# Fitting a nanobody to the helices of a magnesium transporter

A surface that mixes charged and oily side chains poses a double problem. A binder must cover the hydrophobic groups while offering new partners to the polar groups it takes away from water. The helical site considered here, on a magnesium transporter from Variovorax sp. (possibly a single domain of the protein), set glutamates, aspartates and arginines among leucines and a methionine.

Target sequence: MTSLAQSSAQPLPLDASQVSLVLELLDMRRLAPKETAARFFQLGHQSGFSIEQRDVVEWLFELDESQVAGMLMNFADDEARAVVREQLAYEARLDYVLS

Starting nanobody sequence: QVQLVESGGGLVQAGGSLRLSCAVSGRTSSIFAMGWFRQAPGKEREFVAGILWNSGFTYVADSAKGRFTISRDNAKNSVYLQMDSLKPEDTALYYCAAKRIGLRGGIGDADRYAYWGQGTQVTVSS

The predicted pose of the binder on its target:
Amino acid sequence: MTSLAQSSAQPLPLDASQVSLVLELLDMRRLAPKETAARFFQLGHQSGFSIEQRDVVEWLFELDESQVAGMLMNFADDEARAVVREQLAYEARLDYVLS
Amino acid sequence: QVQLVESGGGLVQAGGSLRLSCAVSGRTSSIFAMGWFRQAPGKEREFVAGILWNSGFTYVADSAKGRFTISRDNAKNSVYLQMDSLKPEDTALYYCAAKRIGLRGGIGDADRYAYWGQGTQVTVSS
């Protein structure tokens, strides 16, 4: 069984607090990729992520940064998707200002 | 908006310790990070340590690793930098800073921080 939720019984969606923790780790990933991976492993156990949810997030952390937020939308509940959309809007403004 | 006020700086002998505090006030509306930076005369600002606010995960720059610890107190809305085994080369103006999370990193990049304190001086005598 894959971590990509390809079964007929999907894992529970990530909630807003879970998505917020994942997004925070992305801020540290470029500077400290090994620490980020170790911190997520620890976080997933301690913060109420199910085994299936942890598998999804571990898989997402293997993706390019440009893909992670977009793919996260597929595994987030409605409130969590709003968090991701707000973050993507901020990134678009940041890219414009810094370009 | 967000206001940051540092305290705890001073003069200390080499090998000594200091604890810097950063009181955070105002509204932080999103996922954010806090950092400590320092600037010695004639040098560029240097990242010292950072903390992801919600998760509490920290990173300390190599120049300070093993000597400095960053922490937070959510109840007091404060961030701390515990500085141990201080050296004369740690002499600098220390700044507390805050930023929204960036998906492409930035916790160690001063240009990504939108909010800055006024700084607190740390002087380490030999």

The binder was a 126-residue nanobody with three binding loops, CDR1, CDR2 and CDR3. Residues are numbered sequentially along each chain, not by an antibody scheme. All structures and effects on binding came from computational prediction, not from experiment. A script chose the mutations and applied them to the best design so far.

## 1. Position 55

The first design carried tryptophan in place of Ser55 in CDR2. It was a far poorer predicted binder than the starting nanobody, and the mutation was dropped. Serine had hydrogen-bonded to the target's Glu24 through both backbone and side chain. The mutant could not be placed on the target with confidence, perhaps because a large indole ring could not reproduce that close polar fit.

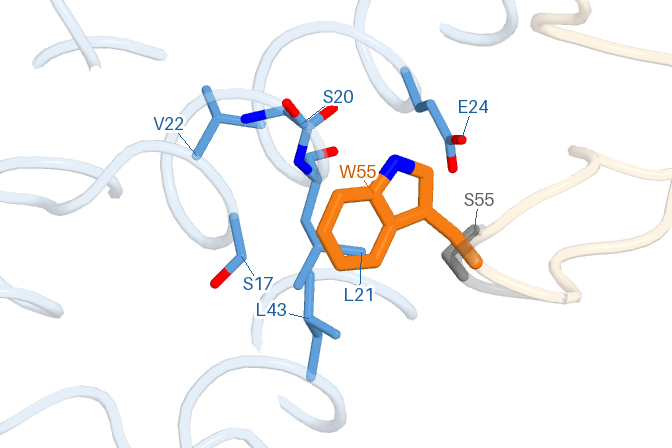
Tryptophan in place of Ser55, laid onto the earlier pose near the target's Ser20, Leu21 and Glu24, with the old side chain gray, the new one orange and target residues blue. Throughout, dashed lines are the polar contacts of just the one model drawn; the text follows the consensus of the predictions, so the two can differ.

## 2. Positions 54 and 55

With histidine in place of Asn54 and lysine in place of Ser55, predicted affinity fell far below that of the start. Both original CDR2 residues had hydrogen-bonded to the target's Glu24, and without them no reliable complex emerged. Lysine might seem a natural partner for glutamate, but opposite charges help only when geometry lets them meet.

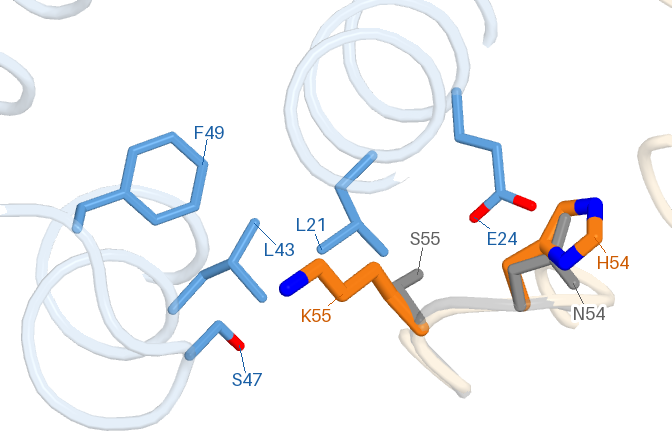
Histidine in place of Asn54 and lysine in place of Ser55, laid onto the earlier pose near the target's Leu21, Glu24 and Leu43.

## 3. Positions 32 and 33

Isoleucine in place of Phe32 and arginine in place of Ala33, both in CDR1, made predicted binding much weaker than at the start. The original residues had only grazed the target's Glu24 and Asp27, respectively, so lost contacts hardly explained why the binding position became uncertain. The loop's own packing may have suffered.

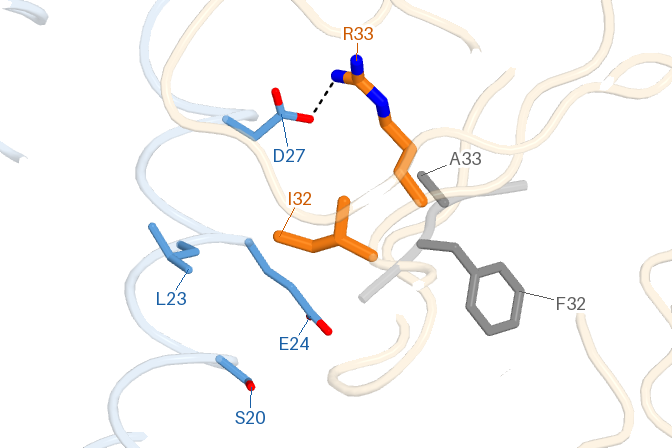
Isoleucine in place of Phe32 and arginine in place of Ala33, with the target's Leu23, Glu24 and Asp27.

## 4. Positions 54 and 107

A design with valine in place of Asn54 and asparagine in place of Ile107 was expected to be a much weaker binder than the start. Valine lacked the amide with which Asn54 had bonded to the target's Glu24. In CDR3, Ile107 had rested against the target's Met28, an oily contact less suited to asparagine. With no dependable structure, the two effects could not be separated.

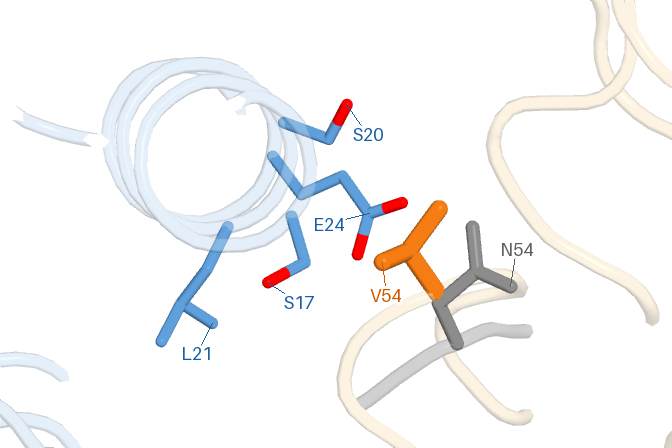
Valine in place of Asn54, near the target's Ser20, Leu21 and Glu24.

## 5. Positions 54 and 55

Threonine in place of Asn54, together with arginine in place of Ser55, gave a far poorer predicted binder than the start. Both newcomers could in principle donate hydrogen bonds to the target's Glu24, as their predecessors had, yet the model found no convincing arrangement. Side-chain length and shape probably mattered as much as bonding capacity.

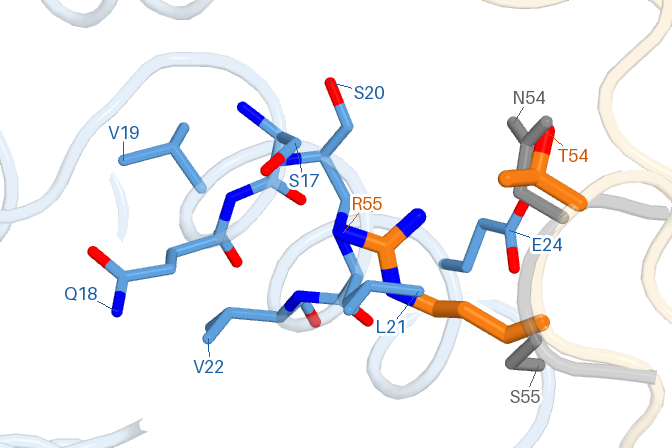
Threonine in place of Asn54 and arginine in place of Ser55, laid onto the earlier pose near the target's Ser20, Leu21 and Glu24.

## 6. Positions 102 and 108

This design had asparagine in place of Gly102 and tyrosine in place of Gly108, both in CDR3. Predicted affinity fell steeply from the starting level. The backbone of Gly102 had bonded to the target's Asp27, while Gly108 had only brushed the target's Leu31. Glycine permits tight turns and close approaches, so either added side chain might have distorted the loop, although the structure was too uncertain to tell.

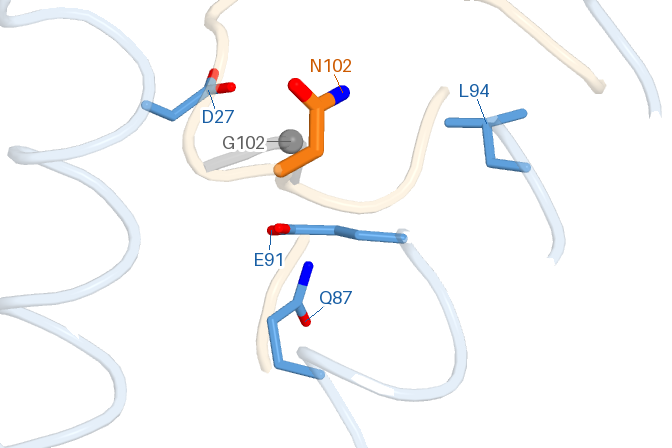
Asparagine in place of Gly102, with the target's Asp27, Gln87 and Glu91.

## 7. Positions 59 and 101

Phenylalanine in place of Tyr59 and leucine in place of Ile101 left predicted binding far weaker than at the start. In CDR2, Tyr59 had lain against the target's Met28, Leu31, Ala32 and Glu35. In CDR3, Ile101 had touched the target's Glu24 and Asp27 and bonded through its backbone to Gln87. Merely removing a hydroxyl and moving a branch left no trustworthy pose, a result the contacts did not explain.

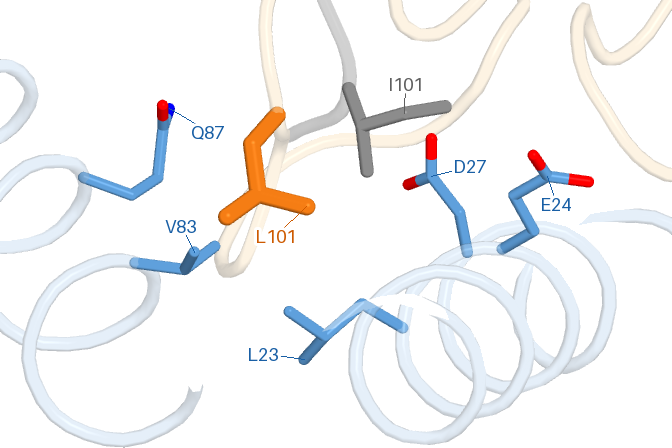
Leucine in place of Ile101, with the target's Glu24, Asp27 and Gln87.

## 8. Positions 31 and 59

With tryptophan in place of Ile31 and aspartate in place of Tyr59, the nanobody was expected to be a far weaker binder than the start, and its placement was unresolved. In CDR1, Ile31 had sat against the target's Ser20 and Glu24, where tryptophan may have been too bulky. Aspartate may also have been ill suited to the largely nonpolar patch under Tyr59, next to the target's negative Glu35.

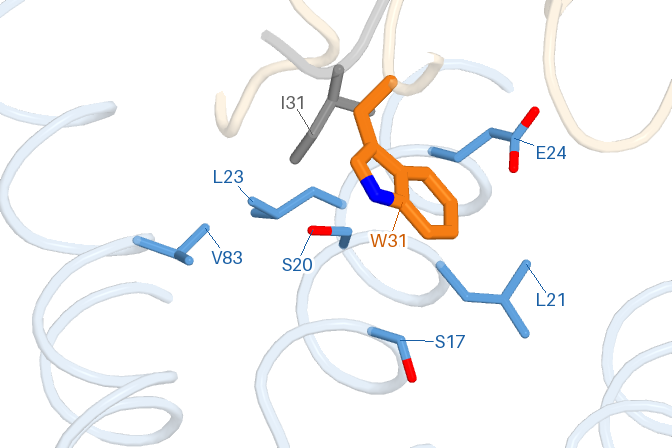
Tryptophan in place of Ile31, near the target's Ser20, Leu23 and Glu24.

## 9. Positions 58 and 105

Serine in place of Thr58 in CDR2 and leucine in place of Gly105 in CDR3 made predicted affinity fall sharply. Thr58 had been at the fringe of the target's Met28 and Arg39, and Gly105 at the fringe of its Leu26 and Asp27. Such light contacts offered no explanation for the lack of a credible complex. The starting nanobody remained the best design so far.

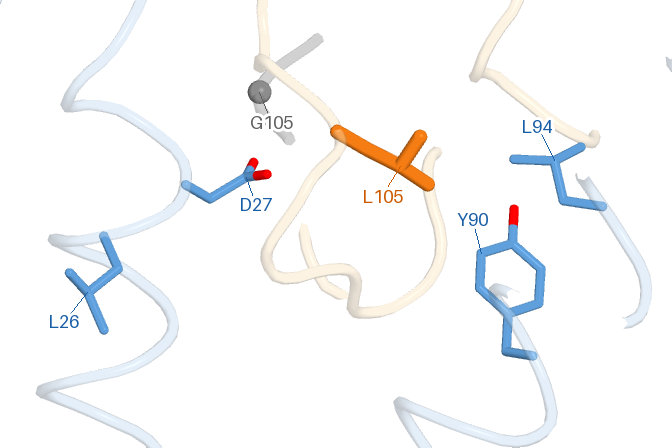
Leucine in place of Gly105, with the target's Leu26, Asp27 and Leu94.

## 10. Positions 52 and 106

Tyrosine in place of Leu52 and aspartate in place of Gly106 gave a better predicted binder than the start, and both were carried forward. In CDR2, leucine had lain against the target's Glu24, Leu25 and Met28. Tyrosine covered Glu24, Asp27 and Met28 and added hydrogen bonds to Asp27 and the Met28 backbone, so a ring with a polar tip appeared to suit this mixed surface.

In CDR3, Asp106 gave up glycine's backbone bond to the target's Asp27 and settled against its Arg30 and Leu31. Elsewhere, the binder's Phe32 closed onto the target's Leu23, Glu24 and Asp27, while the Asn54 side chain released Glu24. Neither mutation could be credited alone.

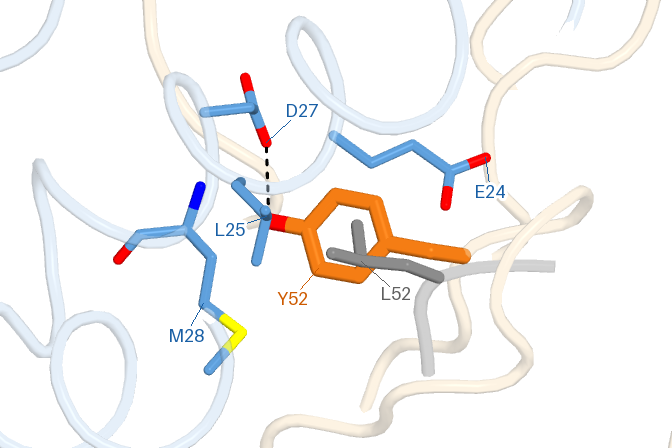
Tyrosine in place of Leu52, with the target's Glu24, Leu25, Asp27 and Met28.

## 11. Positions 53 and 114

Predicted binding was weaker than in design 10 with arginine in place of Trp53 and valine in place of Ala114, so neither was kept. In CDR2, arginine only skimmed the target's Glu24, as tryptophan had. In CDR3, valine gained packing against the target's Tyr90 and Leu94, but the binder's Ile101 lost Tyr90, and its Leu103 and Asp106 lost contacts with the target's Arg30. The local gain may have unsettled the rest of the loop.

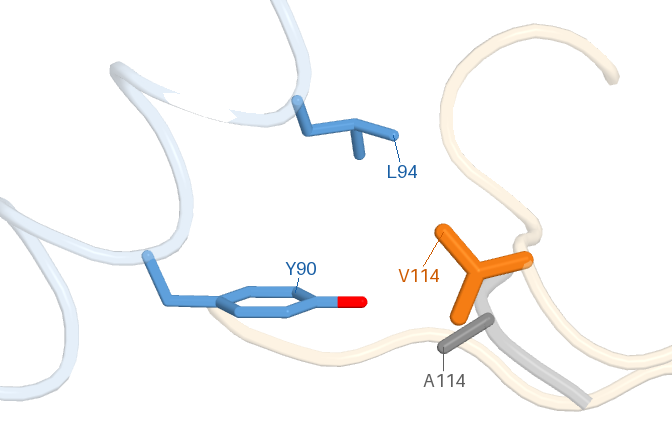
Valine in place of Ala114, beside the target's Tyr90 and Leu94.

## 12. Positions 103 and 112

Asparagine in place of Leu103 and tryptophan in place of Arg112, both in CDR3, produced a poorer predicted binder than design 10. Leu103 had nestled among the target's Leu23, Ala69, Gln87 and Leu88, whereas asparagine scarcely reached Glu91. Arg112, which in design 10 formed salt bridges with the target's Glu91 and Asp95, gave way to a ring resting on Tyr90 and Leu94. The nanobody shifted, and new bonds from its Asn54 apparently did not repay the lost burial and charge pairing.

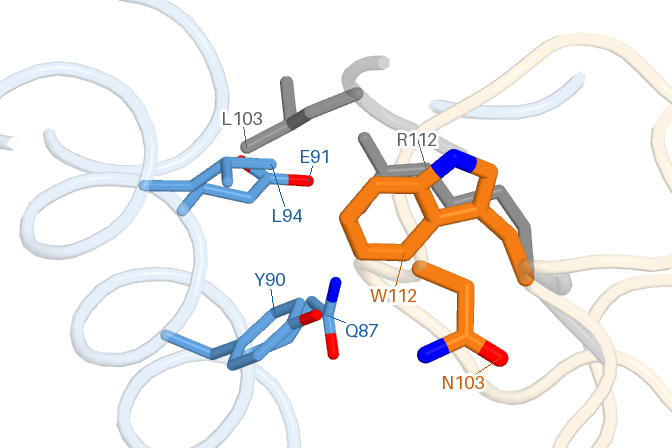
Asparagine in place of Leu103 and tryptophan in place of Arg112, with the old binder laid onto the new pose near the target's Tyr90, Glu91 and Leu94.

## 13. Positions 55 and 112

When the nanobody carried asparagine in place of Ser55 and lysine in place of Arg112, predicted affinity fell relative to design 10, which remained the best design so far. Asn55 kept the hydrogen bonding to the target's Glu24 and added contacts with its Leu21 and Arg39. Lys112, though still positive, lay against the target's Leu94 without bridging to Glu91 or Asp95. Arginine's longer reach and broad guanidinium group may have been needed, but the paired mutations left this unproven.

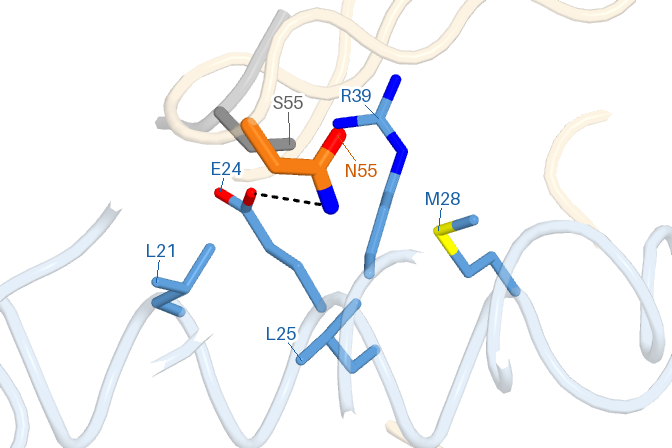
Asparagine in place of Ser55, with the target's Leu21, Glu24 and Arg39.

## 14. Position 101

With only threonine in place of Ile101, the design was expected to be a stronger binder than design 10 and became the best design so far. Isoleucine had by then come to lie against the target's Gln87, Tyr90 and Glu91. Threonine, also branched at its beta carbon, kept those contacts and added a hydrogen bond to Glu91. Giving that carboxylate a hydroxyl partner probably accounted for the gain, even though the binder's Asp106 lost contact with the target's Arg30.

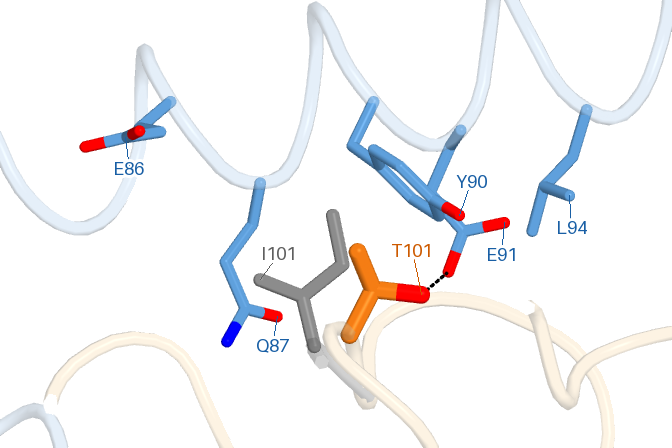
Threonine in place of Ile101, with the target's Gln87, Tyr90 and Glu91.

## 15. Positions 57 and 105

Leucine in place of Phe57 and lysine in place of Gly105 made predicted affinity rise above that of design 14, and both were retained. In CDR2, leucine kept contact with the target's Met28 and Arg39 and exchanged Leu25 for Leu43, preserving an oily contact. Lys105 bonded to the target's Arg30 and Glu65 through its backbone, where glycine had made only glancing contact. The binder's Arg100 also ceased to sit near the like-charged target Arg93. Any of these changes could have contributed.

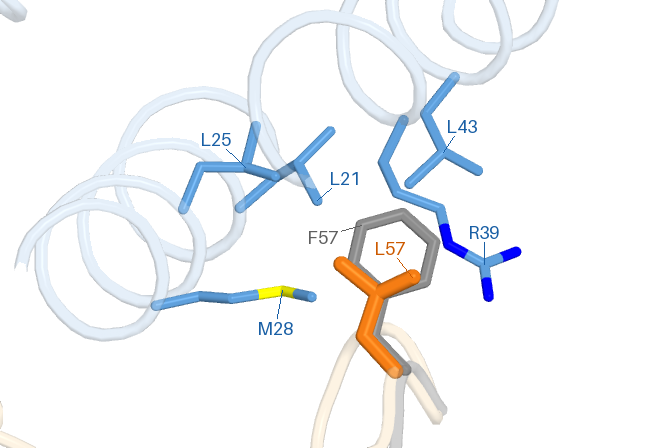
Leucine in place of Phe57, with the target's Leu25, Met28, Arg39 and Leu43.

## 16. Positions 101 and 112

Tryptophan in place of Thr101 and leucine in place of Arg112 yielded a far poorer predicted binder than design 15, and both were discarded. Tryptophan lay against the target's Leu23 and Gln87, abandoning Tyr90 and the hydrogen bond to Glu91. Leucine kept contact with the target's Leu94 but could not replace arginine's salt bridges to Glu91 and Asp95. The binder's Arg104 gained a salt bridge to Glu91, which seemingly fell short of compensating.

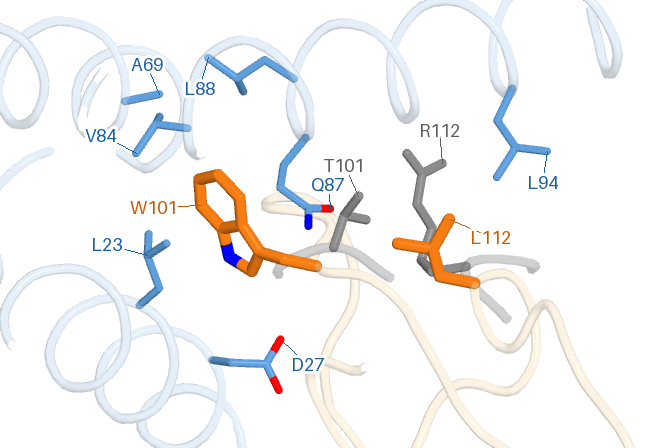
Tryptophan in place of Thr101 and leucine in place of Arg112, with the target's Leu23, Gln87 and Leu94.

## What the predictions favored

Design 15 was the best overall, a far better predicted binder than the start, with a confidently modelled interface. It carried the mutations to Tyr52, Leu57, Thr101, Lys105 and Asp106.

Final nanobody sequence: QVQLVESGGGLVQAGGSLRLSCAVSGRTSSIFAMGWFRQAPGKEREFVAGIYWNSGLTYVADSAKGRFTISRDNAKNSVYLQMDSLKPEDTALYYCAAKRTGLRKDIGDADRYAYWGQGTQVTVSS

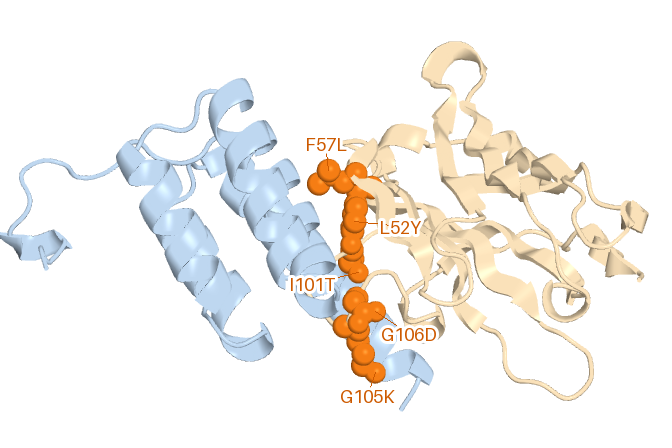
The whole final complex, with the target pale blue, the binder pale orange and side chains that differ from the start as orange spheres.

Around the target's Glu24, Asp27 and Met28, the predictions favored well-placed hydrogen-bond donors: a small serine at binder position 55, a tyrosine at 52 and a salt-bridging lysine at 99. The binder's Phe32, Leu57 and Tyr59 supplied nonpolar cover along this stretch of the target, from Leu23 to Leu43.

Around the target's Gln87, Glu91 and Asp95, they favored a compact, hydroxyl-bearing threonine at binder position 101, a buried leucine at 103, and arginines at 100, 104 and 112 to pair with the target's acidic side chains. The CDR3 backbone, including Gly102, added hydrogen bonds.

The clearest thing to avoid was tryptophan at binder position 55. Designs with long positive side chains there, or with replacements for Asn54, Leu103 or Arg112, were also poorer predicted binders, though each carried a second mutation. Overall, the predictions favored snug packing that left the target's carboxylates with polar partners, and gave little support to simply adding bulk or positive charge.